The target is an RNA helicase: MRDPIRILVKKEELTLEGIRQFYINVEREEWKLDTLCDLYETLTITQAVIFINTRRKVDWLTEKMHARDFTVSAMHGDMDQKERDVIMREFRSGSSRVLITTDLLARGIDVQQVSLVINYDLPTNRENYIHRIGRGGRFGRKGVAINMVTEDDKRTLRDIESFYNTSIEEMPLNVADLI

The starting binder is a nanobody, numbered sequentially along its chain: QVQLQESGGGLVQAGGSLRLSCAASERTDSRYYMGWFRQGPGKEREFAAAITRRGHRTYYADSVKGRFTISRDNDKNTVYLQMNSLKPDDTAVYYCAASYLIILSKFGGLKFKGYWGQGTQVTVSS

A model of the two together, with the target as the first chain:
């Protein structure tokens, strides 16, 4: 019985190489919205994806930002495929500069370069971290990830650093220059 | 809603010192980055100094680095700007500002989008 030749299908490589990873110490959850609004001009230099852990919170944040006259789009698991396709078309075309989403939909996102990723919520599953931000480092291009961190999130942030053997630094004042 | 009131401005000779204070309403825990901005005669408002929520990091414009020191006392909800070795070019209205986040813009310098005091005049005579 001869051994069959096996062709190893390499898993799609996601790497944090080339991605600058930062945190903002927001301290309290209720301060995140105002902090994100202060960051909005930075989000629109290119395009940004904002990750939130639940569909209800995506809807809440989207509504709050619209009420303040910020332009954002949202995608989450409750949408039908037609709705998702419209939102993605607008994002890929550049008509929409900021997309708010959950983890579920991020795995289906096409090869559009996204240079800025915001974790409004840290991922509950640390393995989702690289799925959220790893795409920004493709073809040697640089990417930026910004993690909004409360006091309760400090251990989770350190666990992510340890798990990926990486460094997440406090966001510098000149972050806009790095995008 | 934070309200900010500056004090400590006045007339001083070149080479002298002043200490500005900014009293913030009602906060025992600072939730804001605090900063000082200034606007000289015929000039745009420019960044001078900023301090983090808990006071452990400070930032300065190059024009004031080494001469100005920002500090805060969160128990008193007060931010200070110690200004030493003052020059006539330091003549300006000095504004205290509070913001949840500060970012250095490529095009416009440091941005505070939050709350502003009414300002206090500092005049440095030659």
């Amino acid at each position: 019985m001869r051994d069959p030749i096996r062709i190893l299908v390499k898993k799609e490589e996601l790497t944090l190489e080339g991605i600058r990873q930062f945190y903002i110490n927001v301290e309290r959850e209720e301060w995140k919205l105002d902090t994100l609004c202060d960051l909005y001009e930075t989000l629109t230099i290119t395009q940004a994806v904002i990750f939130i852990n639940t569909r209800r919170k995506v809807d809440w944040l989207t509504e709050k930002m619209h009420a303040r006259d910020f332009t954002v789009s949202a995608m989450h698991g409750d949408m039908d495929q037609k709705e998702r396709d419209v939102i993605m078309r607008e994002f890929r075309s550049g008509s929409s500069r900021v997309l708010i989403t959950t983890d579920l939909l991020a795995r289906g996102i096409d090869v559009q370069q996204v240079s800025l990723v915001i974790n409004y919520d840290l991922p509950t599953n640390r393995e989702n971290y690289i799925h959220r931000i790893g795409r920004g480092g493709r073809f040697g291009r640089k990417g930026v990830a910004i993690n909004m961190v409360t006091e309760d999130d400090k251990r989770t942030l350190r666990d992510i650093e340890s798990f990926y053997n990486t460094s997440i630094e406090e966001m510098p004042l000149n972050v806009a220059d790095l995008i | 809603q934070v309200q900010l009131q500056e004090s400590g401005g006045g007339l001083v000779q070149a080479g002298g010192s002043l200490r500005l204070s900014c009293a913030a309403s009602e906060r025992t825990d600072s939730r804001y980055y605090m900063g000082w901005f200034r606007q000289g005669p015929g000039k745009e408002r420019e960044f001078a100094a900023a301090i983090t929520r808990r006071g452990h990091r400070t930032y300065y414009a190059d024009s004031v680095k080494g001469r100005f020191t920002i500090s805060r006392d969160n128990d008193k909800n007060t931010v200070y700007l110690q200004m030493n070795s003052l020059k006539p070019d330091d003549t300006a209205v000095y504004y205290c500002a509070a913001s949840y986040l500060i970012i250095l813009s490529k095009f416009g310098g440091l941005k505070f989008k939050g709350y502003w005091g009414q300002g206090t005049q500092v005049t440095v005579s030659s």

Every structure and effect described here comes from computational prediction, not from measurement.

## Step 1: Arg57Asp

Carrying Arg57Asp, the binder is predicted to bind less well than the starting design, which is the incumbent until something beats it. Binder Arg57, in CDR2, only grazes target Glu170, and with aspartate there the nanobody cannot be placed confidently on the target. Even a light contact can be sensitive to charge: the mutation probably turns a mild attraction to the glutamate into a repulsion. Arg57 stays.

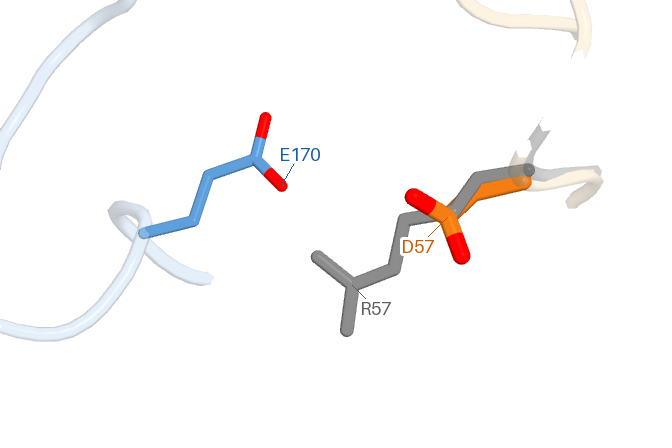
Arg57Asp near target Glu170, overlaid on the incumbent's pose, with the old side chain in gray, the new one in orange and the target in blue. These views use one predicted model apiece and draw its polar contacts as dashes; the text goes by what most predictions agree on, which may be fewer bonds.

## Step 2: Arg31Asn + Lys113Pro

With Arg31Asn + Lys113Pro, predicted binding comes out far weaker than for the incumbent. Binder Arg31, in CDR1, lies against target Trp31, while Lys113 in CDR3 just reaches target Asp38. The variant has no reliable binding geometry. Asparagine may be too short to cover the tryptophan ring, and proline both removes a positive charge and restricts the loop's backbone. Either could be responsible, and both are dropped.

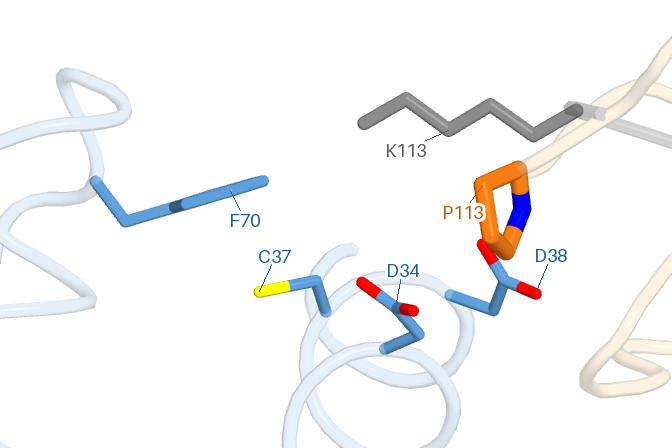
Lys113Pro, superimposed on the incumbent's pose, with target Asp34, Cys37, Asp38 and Phe70.

## Step 3: Arg53Leu + Lys106Val

Here's my read on Arg53Leu + Lys106Val: probably a large loss in affinity, going by the prediction. Binder Arg53, in CDR2, hydrogen bonds to the backbone of target Asn25, which a leucine side chain cannot do. Lys106, in CDR3, has only a glancing contact with target Asp177. That makes Arg53 the likelier culprit, but the mutations come together and the variant's placement is uncertain, so this is only an inference. The incumbent stands.

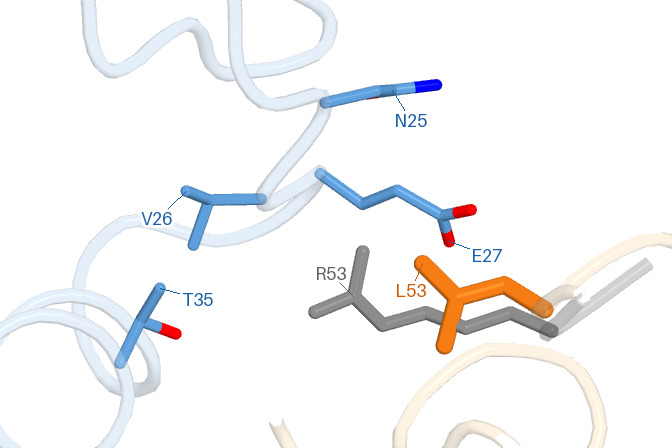
Arg53Leu, laid over the incumbent's pose, with target Asn25, Val26, Glu27 and Thr35.

## Step 4: Arg31Ile + Arg57Val

With Arg31Ile + Arg57Val, the binder's modelled hold on the target loosens sharply. The incumbent's two arginines rest on target Trp31 and brush target Glu170, respectively, and no convincing complex emerges without them. Isoleucine and valine are short, branched and neutral, so the binder gives up reach along with two positive charges against a rather acidic surface. Neither mutation is kept.

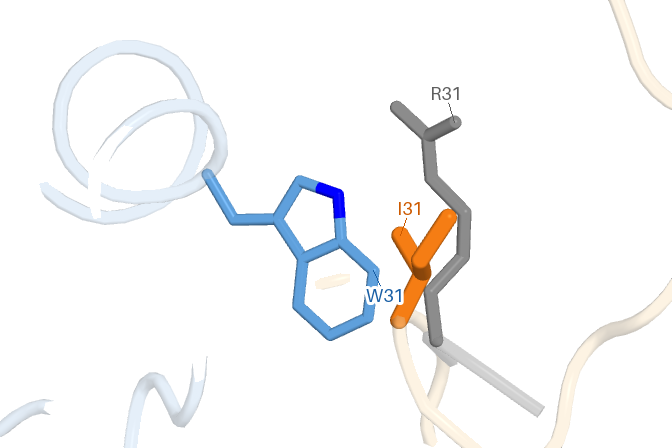
Arg31Ile beside target Trp31, with the variant placed in the incumbent's pose.

## Step 5: Arg31Trp + Leu101Ile

Carrying Arg31Trp + Leu101Ile, the binder is expected to be severely impaired relative to the incumbent. Binder Leu101, in CDR3, nestles among target Ile24, Thr35, Asp38, Leu39 and Met171, and its backbone hydrogen bonds to Asp38. Isoleucine has the same volume but branches closer to the backbone, which may not suit that pocket. A tryptophan at binder position 31 could in principle stack on target Trp31, but there is no trustworthy pose to show it doing so. The two effects cannot be separated, and the pair is set aside.

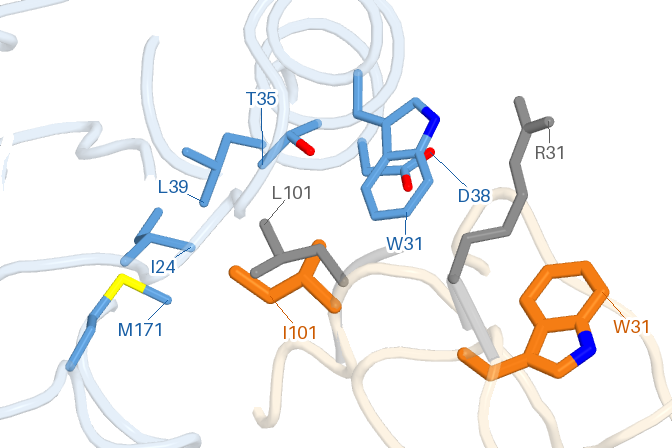
Leu101Ile and Arg31Trp with target Ile24, Trp31, Thr35, Asp38, Leu39 and Met171.

## Step 6: Leu101Ser + Lys113Tyr

With Leu101Ser + Lys113Tyr, computed binding is much weaker than for the incumbent. A small, polar serine would leave the largely hydrophobic pocket around binder Leu101 underfilled, and tyrosine removes the charge that Lys113 holds near target Asp38. I suspect the pocket matters more, given how slight the lysine's contact is, although the variant is too poorly placed to confirm that. The starting design remains the incumbent.

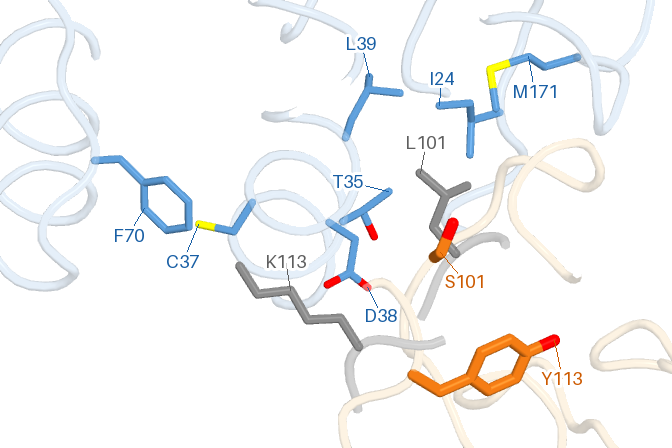
Leu101Ser and Lys113Tyr, overlaid on the incumbent's pose, with target residues including Ile24, Asp38, Leu39, Phe70 and Met171.

## Step 7: Asp29Phe + Leu104Gln

My read on the prediction for Asp29Phe + Leu104Gln: probably a gain in affinity. Binder position 29, in CDR1, has no lasting contact with the target before or after. In CDR3, Gln104 does what the leucine does, forming a backbone-to-backbone hydrogen bond with target Leu173 and leaning on Leu173 and Asn174. Elsewhere, binder Arg53 now also touches target Trp31.

These contacts do not clearly explain the gain. Removing a negative charge may help against an acidic target, or glutamine may suit position 104 better, but neither mutation is tested alone. Both go forward in the new incumbent.

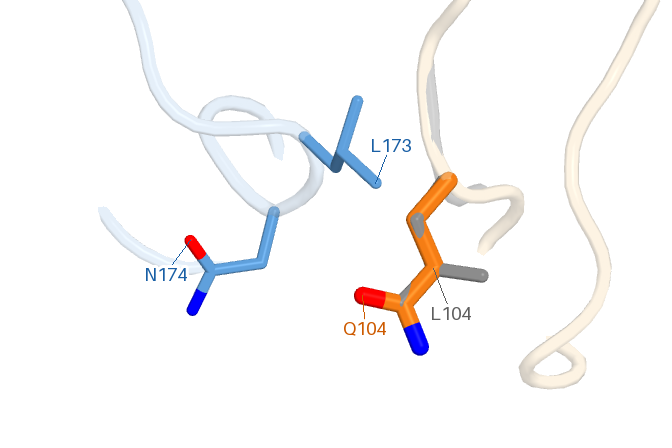
Leu104Gln next to target Leu173 and Asn174.

## Step 8: Gln104Arg

With Gln104Arg, the predicted hold on the target loosens dramatically. Binder Gln104 pairs with target Leu173 through its backbone, which arginine could also do, yet the variant no longer settles into a dependable pose. The side chain evidently matters too. A bulky, charged group may be hard to fit beside target Leu173 and Asn174, where neutral leucine and glutamine are both accepted. The incumbent keeps Gln104.

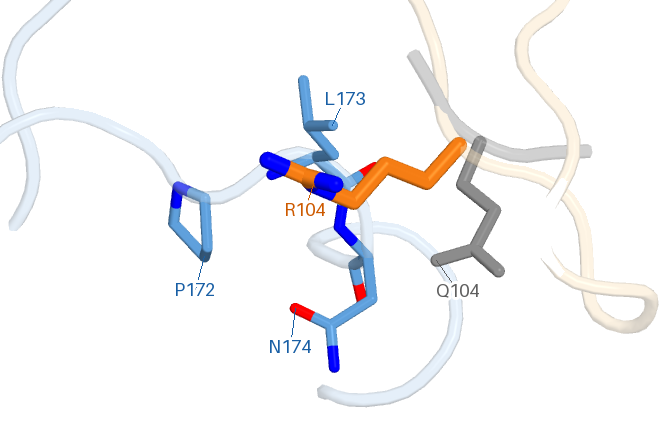
Gln104Arg, superimposed on the incumbent's pose, with target Pro172, Leu173 and Asn174.

## Step 9: Phe107Gly

Carrying Phe107Gly, the binder is essentially unchanged from the incumbent in predicted binding. Position 107 is in CDR3, but neither phenylalanine nor glycine makes a consistent contact with the target, which is probably why a whole aromatic ring can go at so little cost. With nothing gained, Phe107 stays.

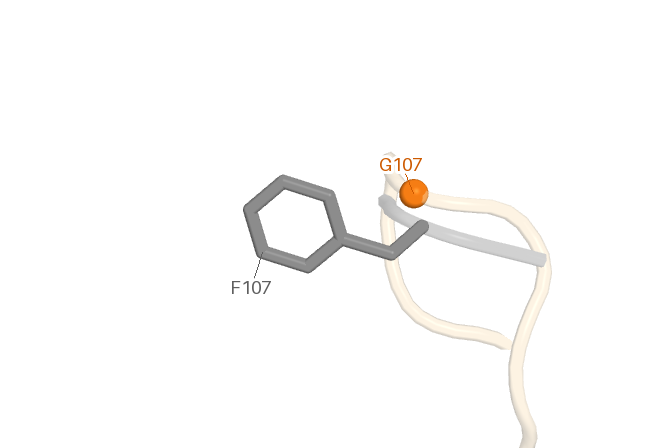
Phe107Gly, with no target residue near enough to be drawn.

## Step 10: Ile103Leu

With Ile103Leu, modelled binding comes out far weaker than for the incumbent. Binder Ile103, in CDR3, sits against target Met171 in the incumbent, whereas the leucine variant cannot be positioned with confidence. Size and hydrophobicity hardly change, so shape is the likely issue. Isoleucine's branch next to the backbone may both fit this surface and help keep the loop extended. Ile103 is retained.

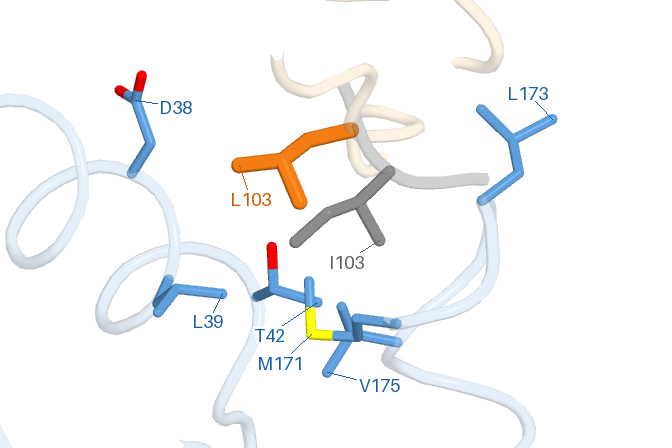
Ile103Leu with target Asp38, Leu39, Thr42, Met171, Leu173 and Val175.

## Step 11: Ile102Leu

Here's my read on Ile102Leu: probably a steep drop in affinity, as computed. Binder Ile102 rests on target Leu173, and the swap leaves no well-defined complex. That contact alone hardly explains so large an effect. As with its neighbour, the isoleucine may help shape the stretch of CDR3 that presents Leu101 to the target. The mutation is discarded.

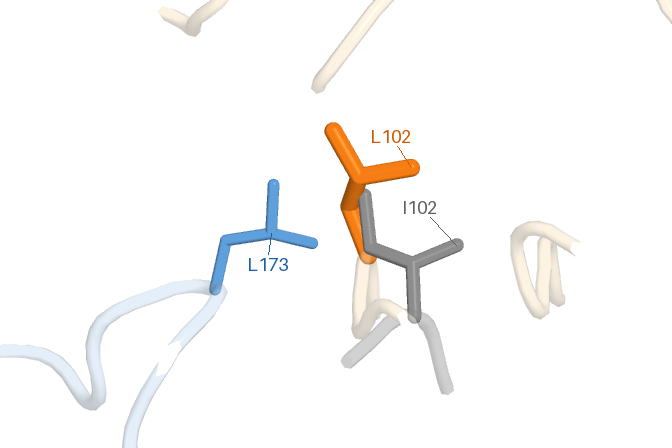
Ile102Leu beside target Leu173.

## Step 12: Tyr59Ile + Leu101Lys

With Tyr59Ile + Leu101Lys, the binder's hold is predicted to loosen greatly. In the incumbent, Tyr59 of CDR2 lies on target Leu173, and Leu101 contacts target Ile24, Asp38, Leu39 and Met171. Lysine might look like a partner for Asp38, but it would probably have to bury its charge among hydrophobic side chains. Losing the tyrosine ring may add to the damage, and the variant gives no credible pose from which to apportion blame. Neither mutation goes forward.

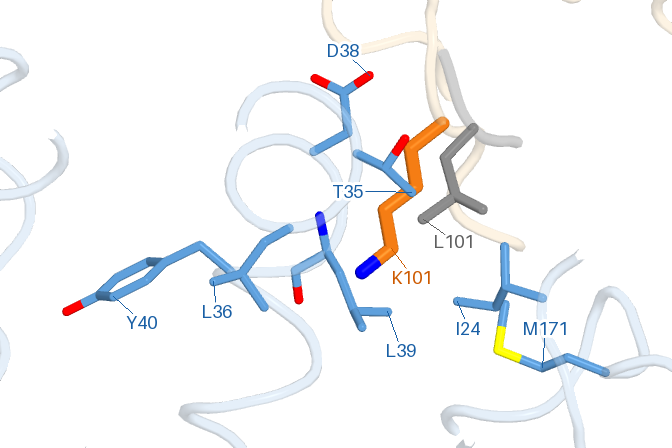
Leu101Lys, laid over the incumbent's pose, with target residues including Ile24, Thr35, Asp38, Leu39 and Met171.

## Step 13: Tyr100Thr

Carrying Tyr100Thr, the binder falls far behind the incumbent in predicted binding. Binder Tyr100, in CDR3, spreads across target Trp31, Asp34 and Thr35 on a helix, while its backbone hydrogen bonds to target Asp38. Threonine keeps a hydroxyl but is presumably too small to cover that face, and the variant's binding mode is unresolved. Tyr100 stays.

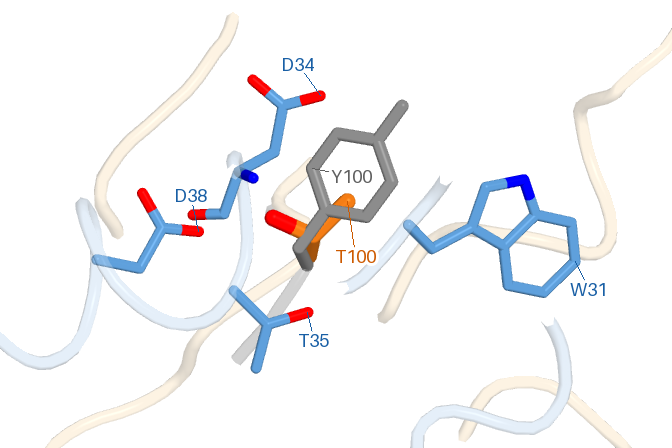
Tyr100Thr, placed in the incumbent's pose, with target Trp31, Asp34, Thr35 and Asp38.

## Step 14: Ser99Arg

With Ser99Arg, predicted binding comes out stronger than for the incumbent. Binder Ser99, in CDR3, hydrogen bonds to target Asp38. Arginine instead forms a salt bridge with that aspartate and lies against it, and this charge pairing is the likely source of the gain.

The surrounding contacts shift as well. Binder Phe47 picks up target Leu173, while Leu101, Gln104 and Leu110 lose their packing against target Asp38, Asn174 and Leu173, respectively. Arg99 joins the incumbent.

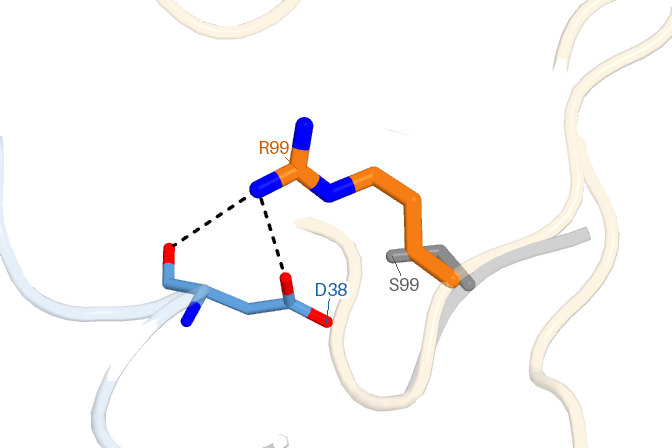
Ser99Arg next to target Asp38.

## Step 15: Gln104Met

My read on Gln104Met: probably a gain in affinity, as modelled. Binder Met104 keeps the backbone hydrogen bond with target Leu173 but loses the glutamine's packing against it. The new contacts appear elsewhere: binder Tyr33 meets target Leu173, His56 meets Glu170 and Tyr59 meets Asn174, while binder Phe47 lets go of Leu173. The benefit therefore looks indirect, perhaps because a flexible, uncharged methionine lets CDR1 and CDR2 settle closer. Met104 is carried forward.

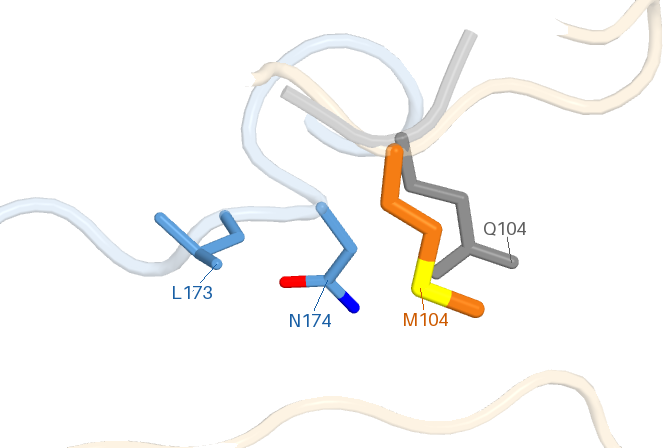
Gln104Met with target Leu173 and Asn174.

## What this target wants from a binder

The best design of the series carries Asp29Phe + Ser99Arg + Leu104Met relative to the start: QVQLQESGGGLVQAGGSLRLSCAASERTFSRYYMGWFRQGPGKEREFAAAITRRGHRTYYADSVKGRFTISRDNDKNTVYLQMNSLKPDDTAVYYCAARYLIIMSKFGGLKFKGYWGQGTQVTVSS

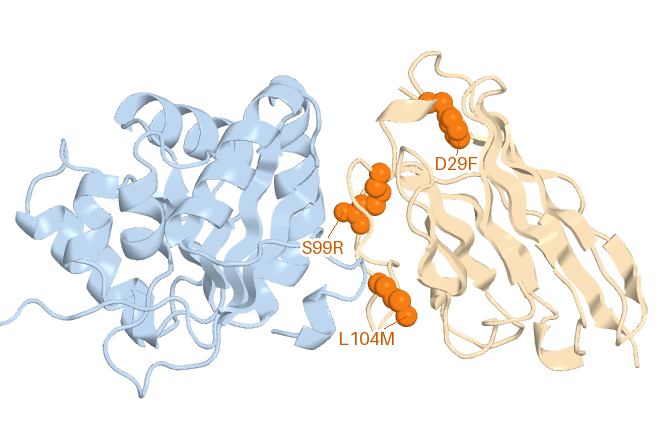
The whole final complex, with the target in pale blue, the binder in pale orange and the side chains that differ from the start as orange spheres.

This design is predicted to bind far better than the starting one, with moderate confidence in its interface.

The predictions favor a closely fitted CDR3 core at binder positions 99 to 104. That means an arginine at 99 to pair with target Asp38, a broad aromatic at 100 across the helix, and leucine at 101 in the pocket formed by target Ile24, Thr35, Leu39 and Met171. Isoleucine is preferred at 103, which ends up against target Leu39 and Val175, and also at 102, although that residue shows no steady contact in the final complex. Position 104 bonds to target Leu173 through its backbone and favors an uncharged side chain, with methionine ahead of glutamine.

Around that core, the favored design offers basic and hydrogen-bonding side chains to an acidic surface. Binder Arg31 lies on target Trp31, Arg53 bonds to the backbone of target Asn25, and His56 and Arg57 engage target Glu170. Binder Arg54 forms salt bridges with target Glu27 and Glu151, though no step tests it, and binder Tyr33 and Tyr59 cover target Leu173.

The predictions argue against an acid at binder position 57, a small residue at 100, arginine at 104, and treating leucine as interchangeable with isoleucine at 102 or 103. They also disfavor replacing Arg31, Arg53 or Leu101, though that evidence comes entirely from paired mutations.